Interviewer: Here are the two proteins under discussion. The target is the iron-binding protein of a ferric iron ABC transporter from Vibrio, possibly just one domain of it, and the binder is a 64-residue miniprotein.
Target sequence: MCFNEAVAKQLDLPKPTSWEDLTNPVYQGHIAMPNPASSGTGYMQVSAWLQNMGEDKGWDYMADLHKNIAHYTHSGSKPCVQAGMGEVAIGISMASRGAKLKTQGAPLAVITPEGIGWESEAVG
Starting binder sequence: PNFDDFLALFGDDGDADLDDPDERRALARFLRRLKRRRGMTDAEIRRQMRDIRRFFRRLIRRAQ

Folding the sequences together gives this model.
């Protein structure tokens, strides 16, 4: 995930350390995510959550997370782009997209919580 | 049943991610891992995708 540290400081948002942290009500309206119905990245993320948490917990997690989602994007790269622009504090995109945006100067922290290995392409 | 057939499910909505070579490679690698590590068939992956799409369509519609 992409975390805009400047926006987070302005909004007094904690830096998340797990996927489960994103269900904290403090994040309400501050997260963008790819719509899994239209985005391969969105599918991969949801599939990874189901694989890592199990079906029962995974679906419940997504229902809770939905309460904090500002909007679902059509493309998988858009959430990290929007986080880099300061439109949201948190964008759920591939770690490689976040790393690319950082290289281009975006004020992002790229956070890869435990169990992220299904989607991560971040290598040096 | 291959990676290109799976990607076609996203193409109708004009998703730019399907055209990004880095994201296409990541999706291909992810699908390969589902098959190898979880033993999922192509049919099971398509069913999971349909279930995910249905879940989020209902979830997003209820918020409206």
How does the starting design sit on the target?

Designer: It is a three-helix binder, and helices 2 and 3 do much of the work. On helix 3, the binder's Ile52, Phe55 and Phe56 fill a greasy patch around the target's Pro36, Val46, Leu50, Trp59, Met62 and Tyr72. On helix 2, Leu27 and Phe30 lie near the target's Met44, and Phe30 also meets Trp118. Helix 1 adds Phe10, against the target's Ser39, Gly40 and Tyr43. The loop between helices 1 and 2 is acidic: Asp17 hydrogen-bonds around the target's Gly76 and Ser77, while Asp20 pairs with Arg97. Every structure here is computed, and each change in binding is a model's score of a predicted interface, not a measurement.

Interviewer: Start with Asp13Lys, Asp20Arg and Glu23Leu together. Is that variant a gain or a loss for binding, in your view?

Designer: Seemingly neither; the model predicts a wash, and the starting design remains the best design so far. In the loop, Asp20 gives up its salt bridge, and Arg20 puts a like charge near the target's Arg97. On helix 2, Glu23 also pairs with Arg97; Leu23 keeps only the contact with the target's Met94. Lys13, like Asp13, has no steady contact. Losing both salt bridges at no net cost suggests that they contribute little here, though the three mutations could offset one another.

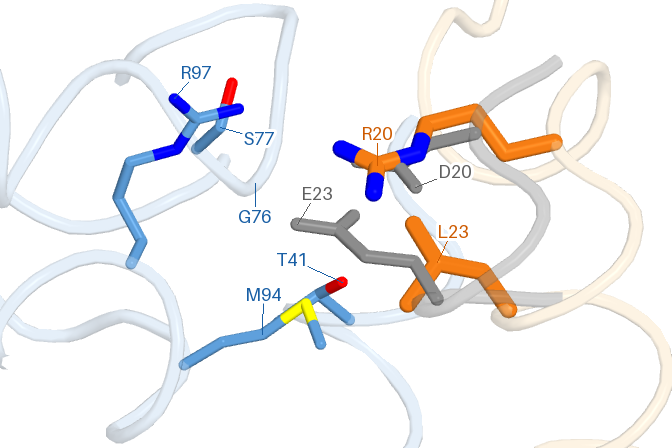
Asp20Arg and Glu23Leu near the target's Thr41, Gly76, Ser77, Met94 and Arg97, with old side chains in gray, new ones in orange and target residues in blue. These views use one predicted model apiece and draw its polar contacts as dashes; the text follows the consensus of the predictions, so the two can differ.

Interviewer: Next come Leu34Tyr on helix 2 with Gln48Lys and Ala63Gly on helix 3. Should this combination be avoided?

Designer: Yes, predicted binding drops, so none of the three is kept. Gln48 hydrogen-bonds to the target's Tyr43 and Ser47; Lys48 swaps both for a salt bridge with Glu55. Tyr34 moves from the target's Gln51 to Ser47, and Gly63 only grazes His66, which Ala63 touches properly. Phe30 also loses Tyr43 and Ser47. The new charge pair probably doesn't repay what is lost around it, but the design can't say which mutation costs most.

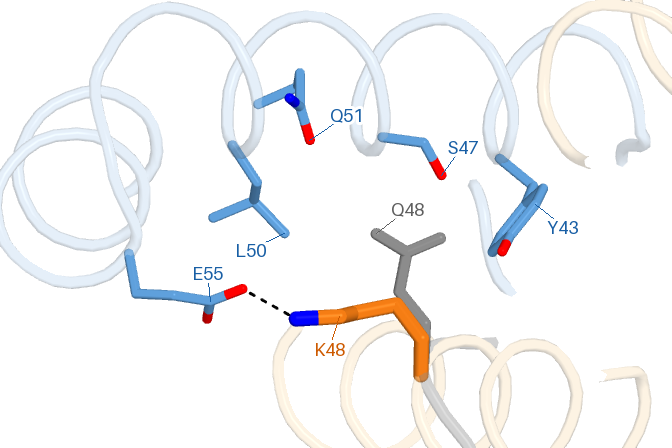
Gln48Lys beside the target's Tyr43, Ser47, Leu50, Gln51 and Glu55.

Interviewer: Now Asp17Asn in the loop and Phe55Tyr on helix 3. Does this pair impair binding of the binder to the target?

Designer: No; predicted binding is left intact, but it isn't improved either, so the starting design stays in front. Asn17 trades hydrogen bonds at the target's Gly76 and Ser77 for others at Ser38 and His74. Tyr55 still lies against the target's Trp59 but lets go of Met62. Glu23 loses its contacts with Met94 and Arg97 as well. Asparagine is polar like aspartate, which may be why the loop finds replacement hydrogen bonds.

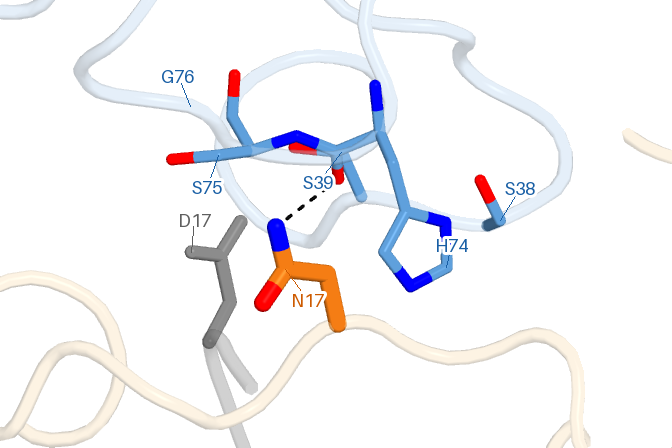
Asp17Asn near the target's Ser38, Ser39, His74, Ser75 and Gly76, with the old binder laid onto the new pose.

Interviewer: Then Glu23Trp and Leu34Asn, both on helix 2. A gain or a loss?

Designer: Seemingly a loss, by the model's reckoning, and the starting design holds its place. The whole pose shifts. Trp23 leaves the target's Met94 and Arg97 for Gly40 and Tyr43, where Phe10 sits in the starting design, and Phe10 loses both contacts. Asn34 only brushes Trp118 and Glu121, whereas Leu34 rests on Gln51. The bulky tryptophan probably displaces a contact instead of adding one.

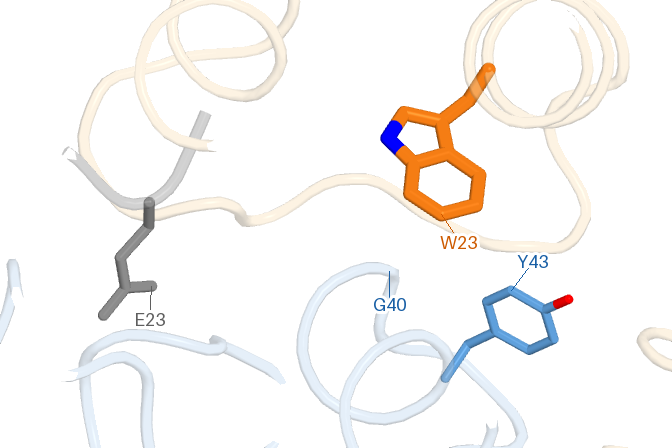
Glu23Trp at the target's Gly40 and Tyr43, with the old binder laid onto the new pose.

Interviewer: Leu27Phe on helix 2, with Asp51Arg and Phe55Tyr on helix 3. Should these be avoided?

Designer: No, together they boost predicted binding, and all three carry forward in the new best design so far. Leu27 touches only the target's Met44; Phe27 reaches Gly40 and Tyr43 too. Asp51 merely grazes Trp59, while Arg51 forms a salt bridge with the target's Glu55. Tyr55 keeps Trp59 and drops Met62, as before. A broader ring at 27 and opposite charges at 51 plausibly both help, but nothing here separates them.

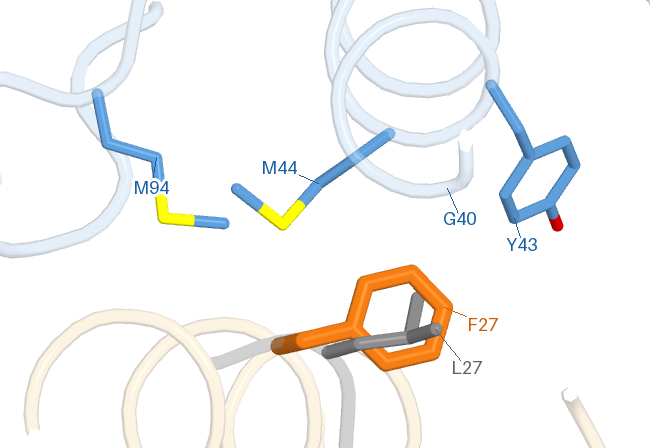
Leu27Phe against the target's Gly40, Tyr43, Met44 and Met94.

Interviewer: On top of those, take Asp4Glu on helix 1, Ala16Val in the loop and Lys35Tyr on helix 2. Does this impair binding?

Designer: No, it improves predicted binding, and all three mutations are kept. The pose shifts again. Lys35 has no steady contact, whereas Tyr35 both hydrogen-bonds to and rests on the target's Ser47. At Val16, the backbone now pairs with the backbone of Gly40. Nearby, Asp15 takes up the target's Ser39 as Asp17 lets go of it. Glu4 touches nothing steadily, as Asp4 did. Tyrosine brings both a ring and a polar hydroxyl, which probably suits Ser47, though the loop's rearrangement may matter as much.

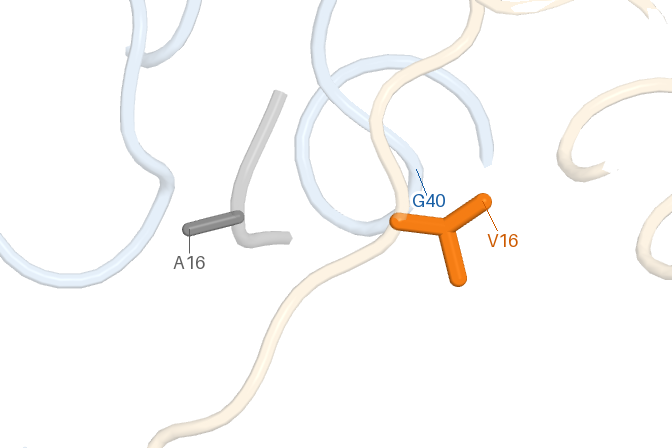
Ala16Val beside the target's Gly40, with the old binder laid onto the new pose.

Interviewer: What about Tyr35Ser with Gln48Leu? Gain or loss?

Designer: Seemingly a loss, again as a prediction, so Tyr35 and Gln48 stay. Ser35 is too short to keep any steady contact with the target's Ser47. Leu48 can't make the hydrogen bond that Gln48 gives the target's Tyr43, and only skims Tyr43 and Leu50. Losing polar partners at both places is the likely reason, with the shares unknown.

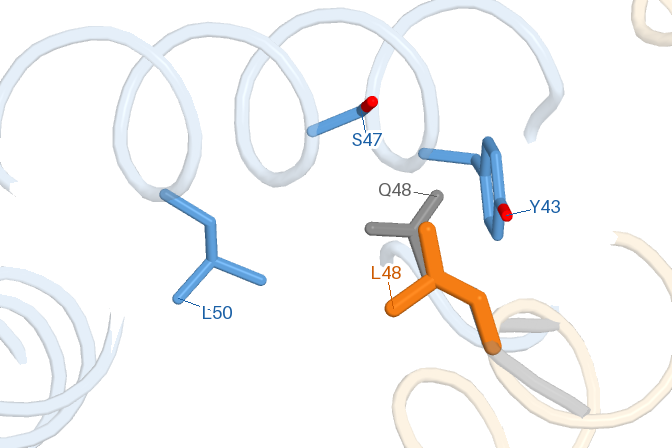
Gln48Leu by the target's Tyr43, Ser47 and Leu50.

Interviewer: Tyr35Glu, Met49Leu and Arg51Asp form the next variant. Should it be avoided?

Designer: Yes, predicted binding drops, and the best design so far is unchanged. Glu35 leaves the target's Ser47 and hydrogen-bonds to Gln51 instead. Leu49 keeps everything Met49 has: contact with Tyr43 and a hydrogen bond from its own backbone to that residue. Asp51 loses the salt bridge with the target's Glu55 and only grazes Trp59. Putting a negative charge near Glu55 is probably unfavorable, though Tyr35Glu may share the blame.

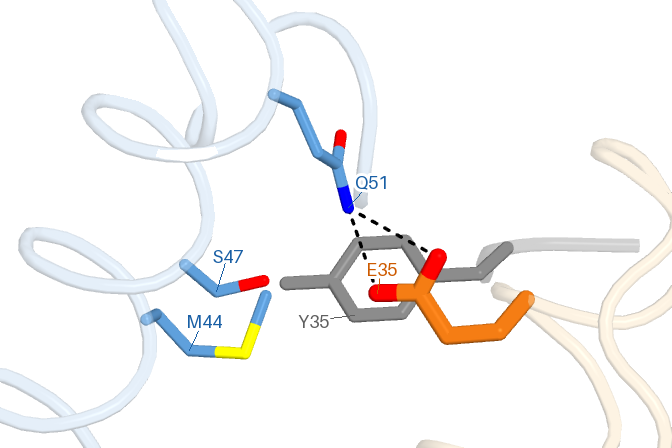
Tyr35Glu near the target's Met44, Ser47 and Gln51.

Interviewer: Now Asp15Asn in the loop, Arg38Gln on helix 2 and Phe56His on helix 3. Does this set impair binding?

Designer: Yes, predicted binding is badly impaired, and nothing is carried over. Asp15 hydrogen-bonds to the target's Ser39 and to the backbone of Gly40, Thr41 and Gly76; Asn15 keeps Gly76, adds Ser77 and loses the rest. Gln38 holds its hydrogen bond to Gln51 but less of the surrounding contact. Phe56 touches the target's Pro36, Val46, Met62 and Tyr72, and His56 keeps only Pro36. The pose also shifts. A more polar ring probably fits that greasy pocket poorly, but the three losses come as a package.

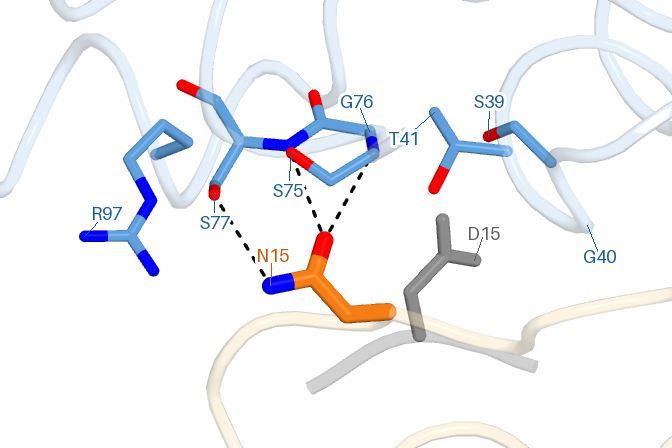
Asp15Asn among the target's Ser39, Gly40, Thr41, Ser75, Gly76, Ser77 and Arg97.

Interviewer: Three on helix 3: Ile52Leu, Tyr55Phe and Leu59Tyr. Gain or loss?

Designer: Seemingly a loss, and a large one in the model's view, so all three original residues stay. The contacts don't explain its size. Leu52 gives up the target's Leu50 but keeps Tyr43, Val46 and Trp59. Phe55 still lies on Trp59, and Tyr59 still meets His66. Packing that looks similar residue by residue can evidently score very differently.

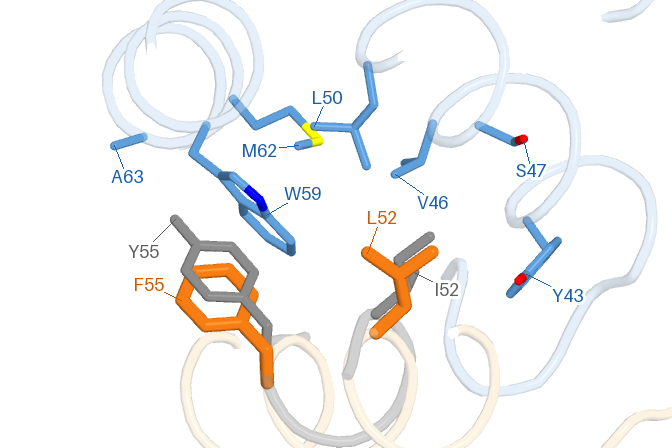
Ile52Leu and Tyr55Phe around the target's Tyr43, Val46, Ser47, Leu50, Trp59, Met62 and Ala63.

Interviewer: Should Phe27Val, Phe30Ile and Ile52Tyr be avoided?

Designer: Yes, predicted binding drops far, and the best design so far stands. Phe27 covers the target's Gly40, Tyr43 and Met44, whereas Val27 reaches nothing steadily. Ile30 only grazes Met44, which Phe30 covers. Tyr52 gains a hydrogen bond to the target's Glu55 but loses Val46. Shrinking two aromatic residues beside Met44 probably strips away contact area, though Ile52Tyr may add to the damage.

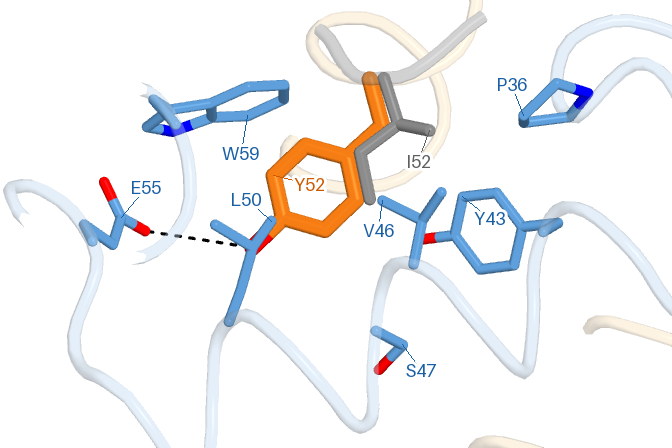
Ile52Tyr beside the target's Pro36, Tyr43, Val46, Ser47, Leu50, Glu55 and Trp59.

Interviewer: Leu9Gln on helix 1 and Leu34Trp on helix 2. Does this pair impair binding?

Designer: No, it improves predicted binding, and both mutations join the best design so far. Leu34 touches the target's Trp118; Trp34 instead meets Met44, Glu121 and Ala122. Position 9 has no steady contact before or after. Meanwhile Phe3 settles on the target's Gly40, Thr41 and Met44. The gain may come as much from Phe3 as from the tryptophan itself, and the contacts don't settle it.

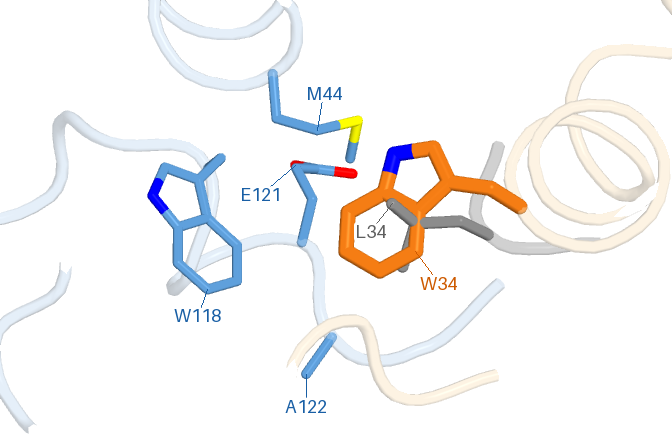
Leu34Trp by the target's Met44, Trp118, Glu121 and Ala122.

Interviewer: Then Phe3Met on helix 1, Asp13Glu in the loop and Phe56Leu on helix 3. Gain or loss?

Designer: Seemingly a loss, and the model makes it a heavy one; none is kept. Met3 holds the target's Met44 and Trp118 but leaves Gly40 and Thr41. Asp13 has salt bridges with Arg97 and Lys100; Glu13 loses them and hydrogen-bonds to Ser75 and Ser77. Leu56 keeps Pro36 but loses Val46, Met62 and Tyr72. As with His56, the pocket loses most of its phenylalanine contacts, which probably matters, but two other mutations are in play.

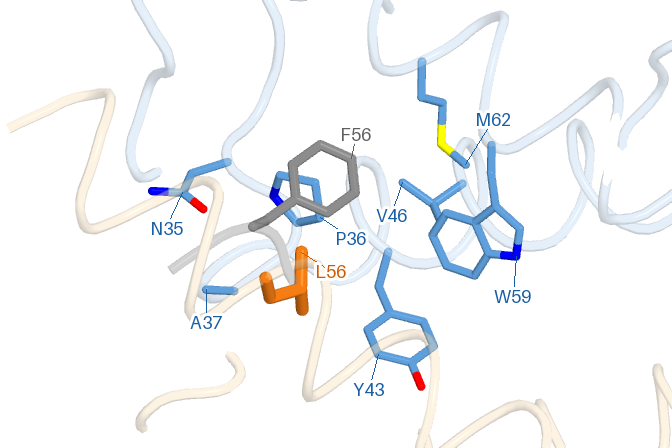
Phe56Leu near the target's Asn35, Pro36, Ala37, Tyr43, Val46, Trp59 and Met62.

Interviewer: Asp15Ser and Tyr35His: should they be avoided?

Designer: Yes, predicted binding falls sharply, and both original residues stay. Ser15 loses Asp15's hydrogen bonds to the target's Ser39 and Thr41 and to the backbone of Gly40, Thr41 and Gly76, gaining one to the backbone of His74. His35 only skims Ser47, where Tyr35 hydrogen-bonds. Small, uncharged serine is probably a poor stand-in for aspartate's hydrogen bonding, although His35 may contribute to the drop.

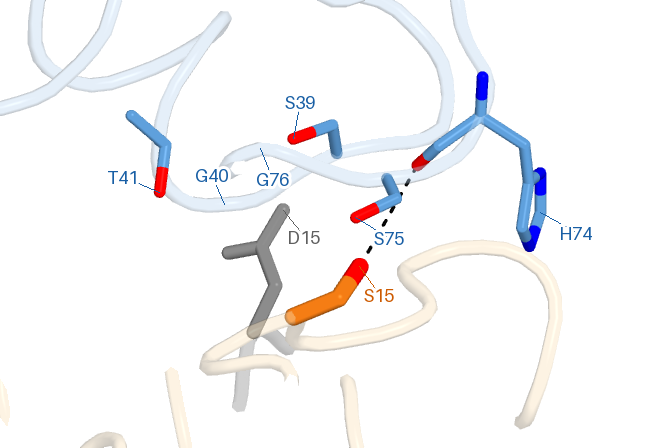
Asp15Ser amid the target's Ser39, Gly40, Thr41, His74, Ser75 and Gly76.

Interviewer: How about Leu7Phe on helix 1 with Arg37His on helix 2? Does that impair binding?

Designer: Yes, predicted binding is impaired, so both are dropped. Leu7 rests on the target's Met94, but Phe7 moves to Gly40 and Thr41, and Phe3 loses those same two residues. His37 merely brushes Glu121, where Arg37 has no steady contact. The larger ring at 7 seems to take over ground that Phe3 already covers.

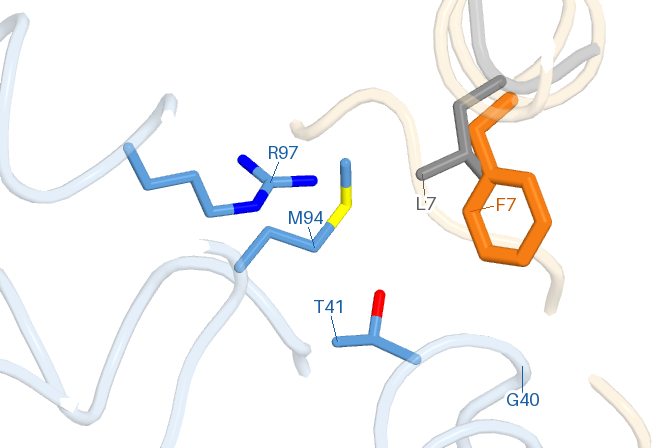
Leu7Phe near the target's Gly40, Thr41, Met94 and Arg97.

Interviewer: Phe27Leu and Arg53Ala, on helices 2 and 3. Gain or loss?

Designer: Seemingly a loss, on the model's prediction, and the best design so far keeps both residues. Leu27 holds the target's Tyr43 but gives up Gly40 and Met44. Ala53 still touches Ala37 but can't make the hydrogen bond that Arg53 gives its backbone. Less side chain at both positions probably means less to hold on with, in unknown shares.

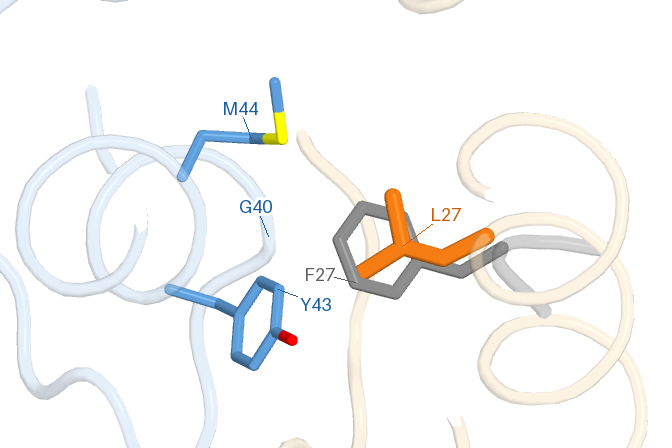
Phe27Leu against the target's Gly40, Tyr43 and Met44.

Interviewer: Ile60Val and Arg62Asp, near the end of helix 3. Should they be avoided?

Designer: No, they boost predicted binding, and both go into the new best design so far. The contacts don't show why. Val60 keeps the target's Tyr72 but loses Asn35, and position 62 has no steady contact with either residue.

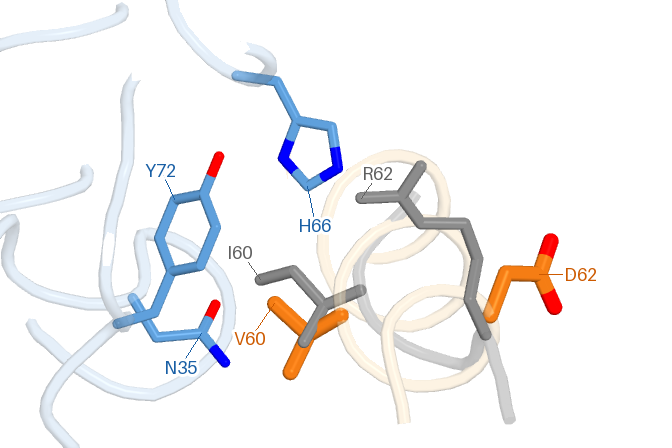
Ile60Val and Arg62Asp by the target's Asn35, His66 and Tyr72.

Interviewer: And Trp34Leu with Met49Leu: does this impair binding?

Designer: No; predicted binding is left intact, with no gain to justify a change, so Trp34 and Met49 remain. Leu34 only grazes the target's Met44 and loses Trp118 and Ala122. Leu49 keeps both the contact and the backbone hydrogen bond at Tyr43. Trp34's extra contacts therefore seem to count for little in this setting, unless Met49Leu is quietly compensating.

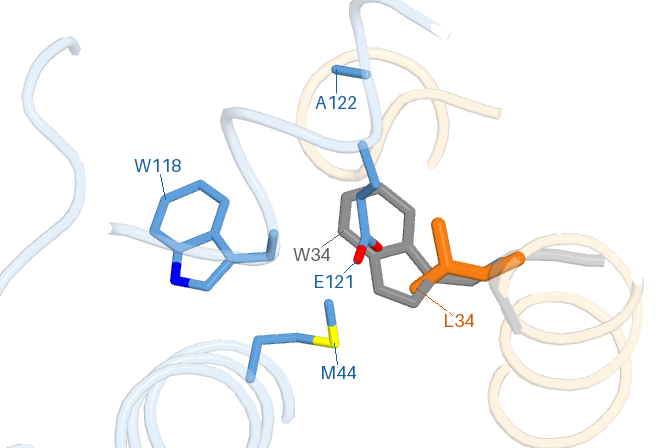
Trp34Leu near the target's Met44, Trp118, Glu121 and Ala122.

Interviewer: Which design ends up on top?

Designer: The one that gains Ile60Val and Arg62Asp. It also carries Asp4Glu, Leu9Gln, Ala16Val, Leu27Phe, Leu34Trp, Lys35Tyr, Asp51Arg and Phe55Tyr, and it is predicted to bind far better than the starting design. Whether it really binds is unknown.
Final binder sequence: PNFEDFLAQFGDDGDVDLDDPDERRAFARFLRRWYRRRGMTDAEIRRQMRRIRRYFRRLVRDAQ

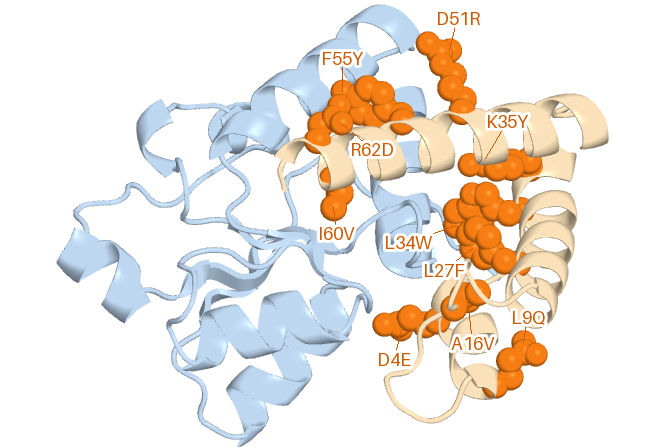
The whole final complex, with the target in pale blue, the binder in pale orange and the side chains that differ from the start as orange spheres.

Interviewer: So what does this target want from a binder?

Designer: The predictions favor a greasy, well-shaped helix 3. Phe56 belongs in the pocket formed by the target's Pro36, Val46, Met62 and Tyr72; histidine and leucine both appear in sharply worse designs. Ile52 looks similarly particular, since leucine and tyrosine fare no better there. On helix 2, position 27 favors phenylalanine over leucine or valine, against the target's Gly40, Tyr43 and Met44. Position 34 is less clear: tryptophan arrives with a gain, yet leucine later does about as well.

Polar groups matter at a few places. Asp15 is favored beside the target's Ser39, Gly40 and Thr41, and neither asparagine nor serine replaces it well. Tyr35 suits Ser47 better than serine, glutamate or histidine seem to. Gln48 is worth keeping for Tyr43, and Arg51 for Glu55.

The things to avoid are polar or shrunken side chains in the greasy pocket, a negative charge facing Glu55, and bulky rings that crowd out existing contacts, as Trp23 and Phe7 appear to. The salt bridges from Asp20 and Glu23 to Arg97 look dispensable. All these mutations are tested in company, so each lesson is a lean in the predictions, not a proof.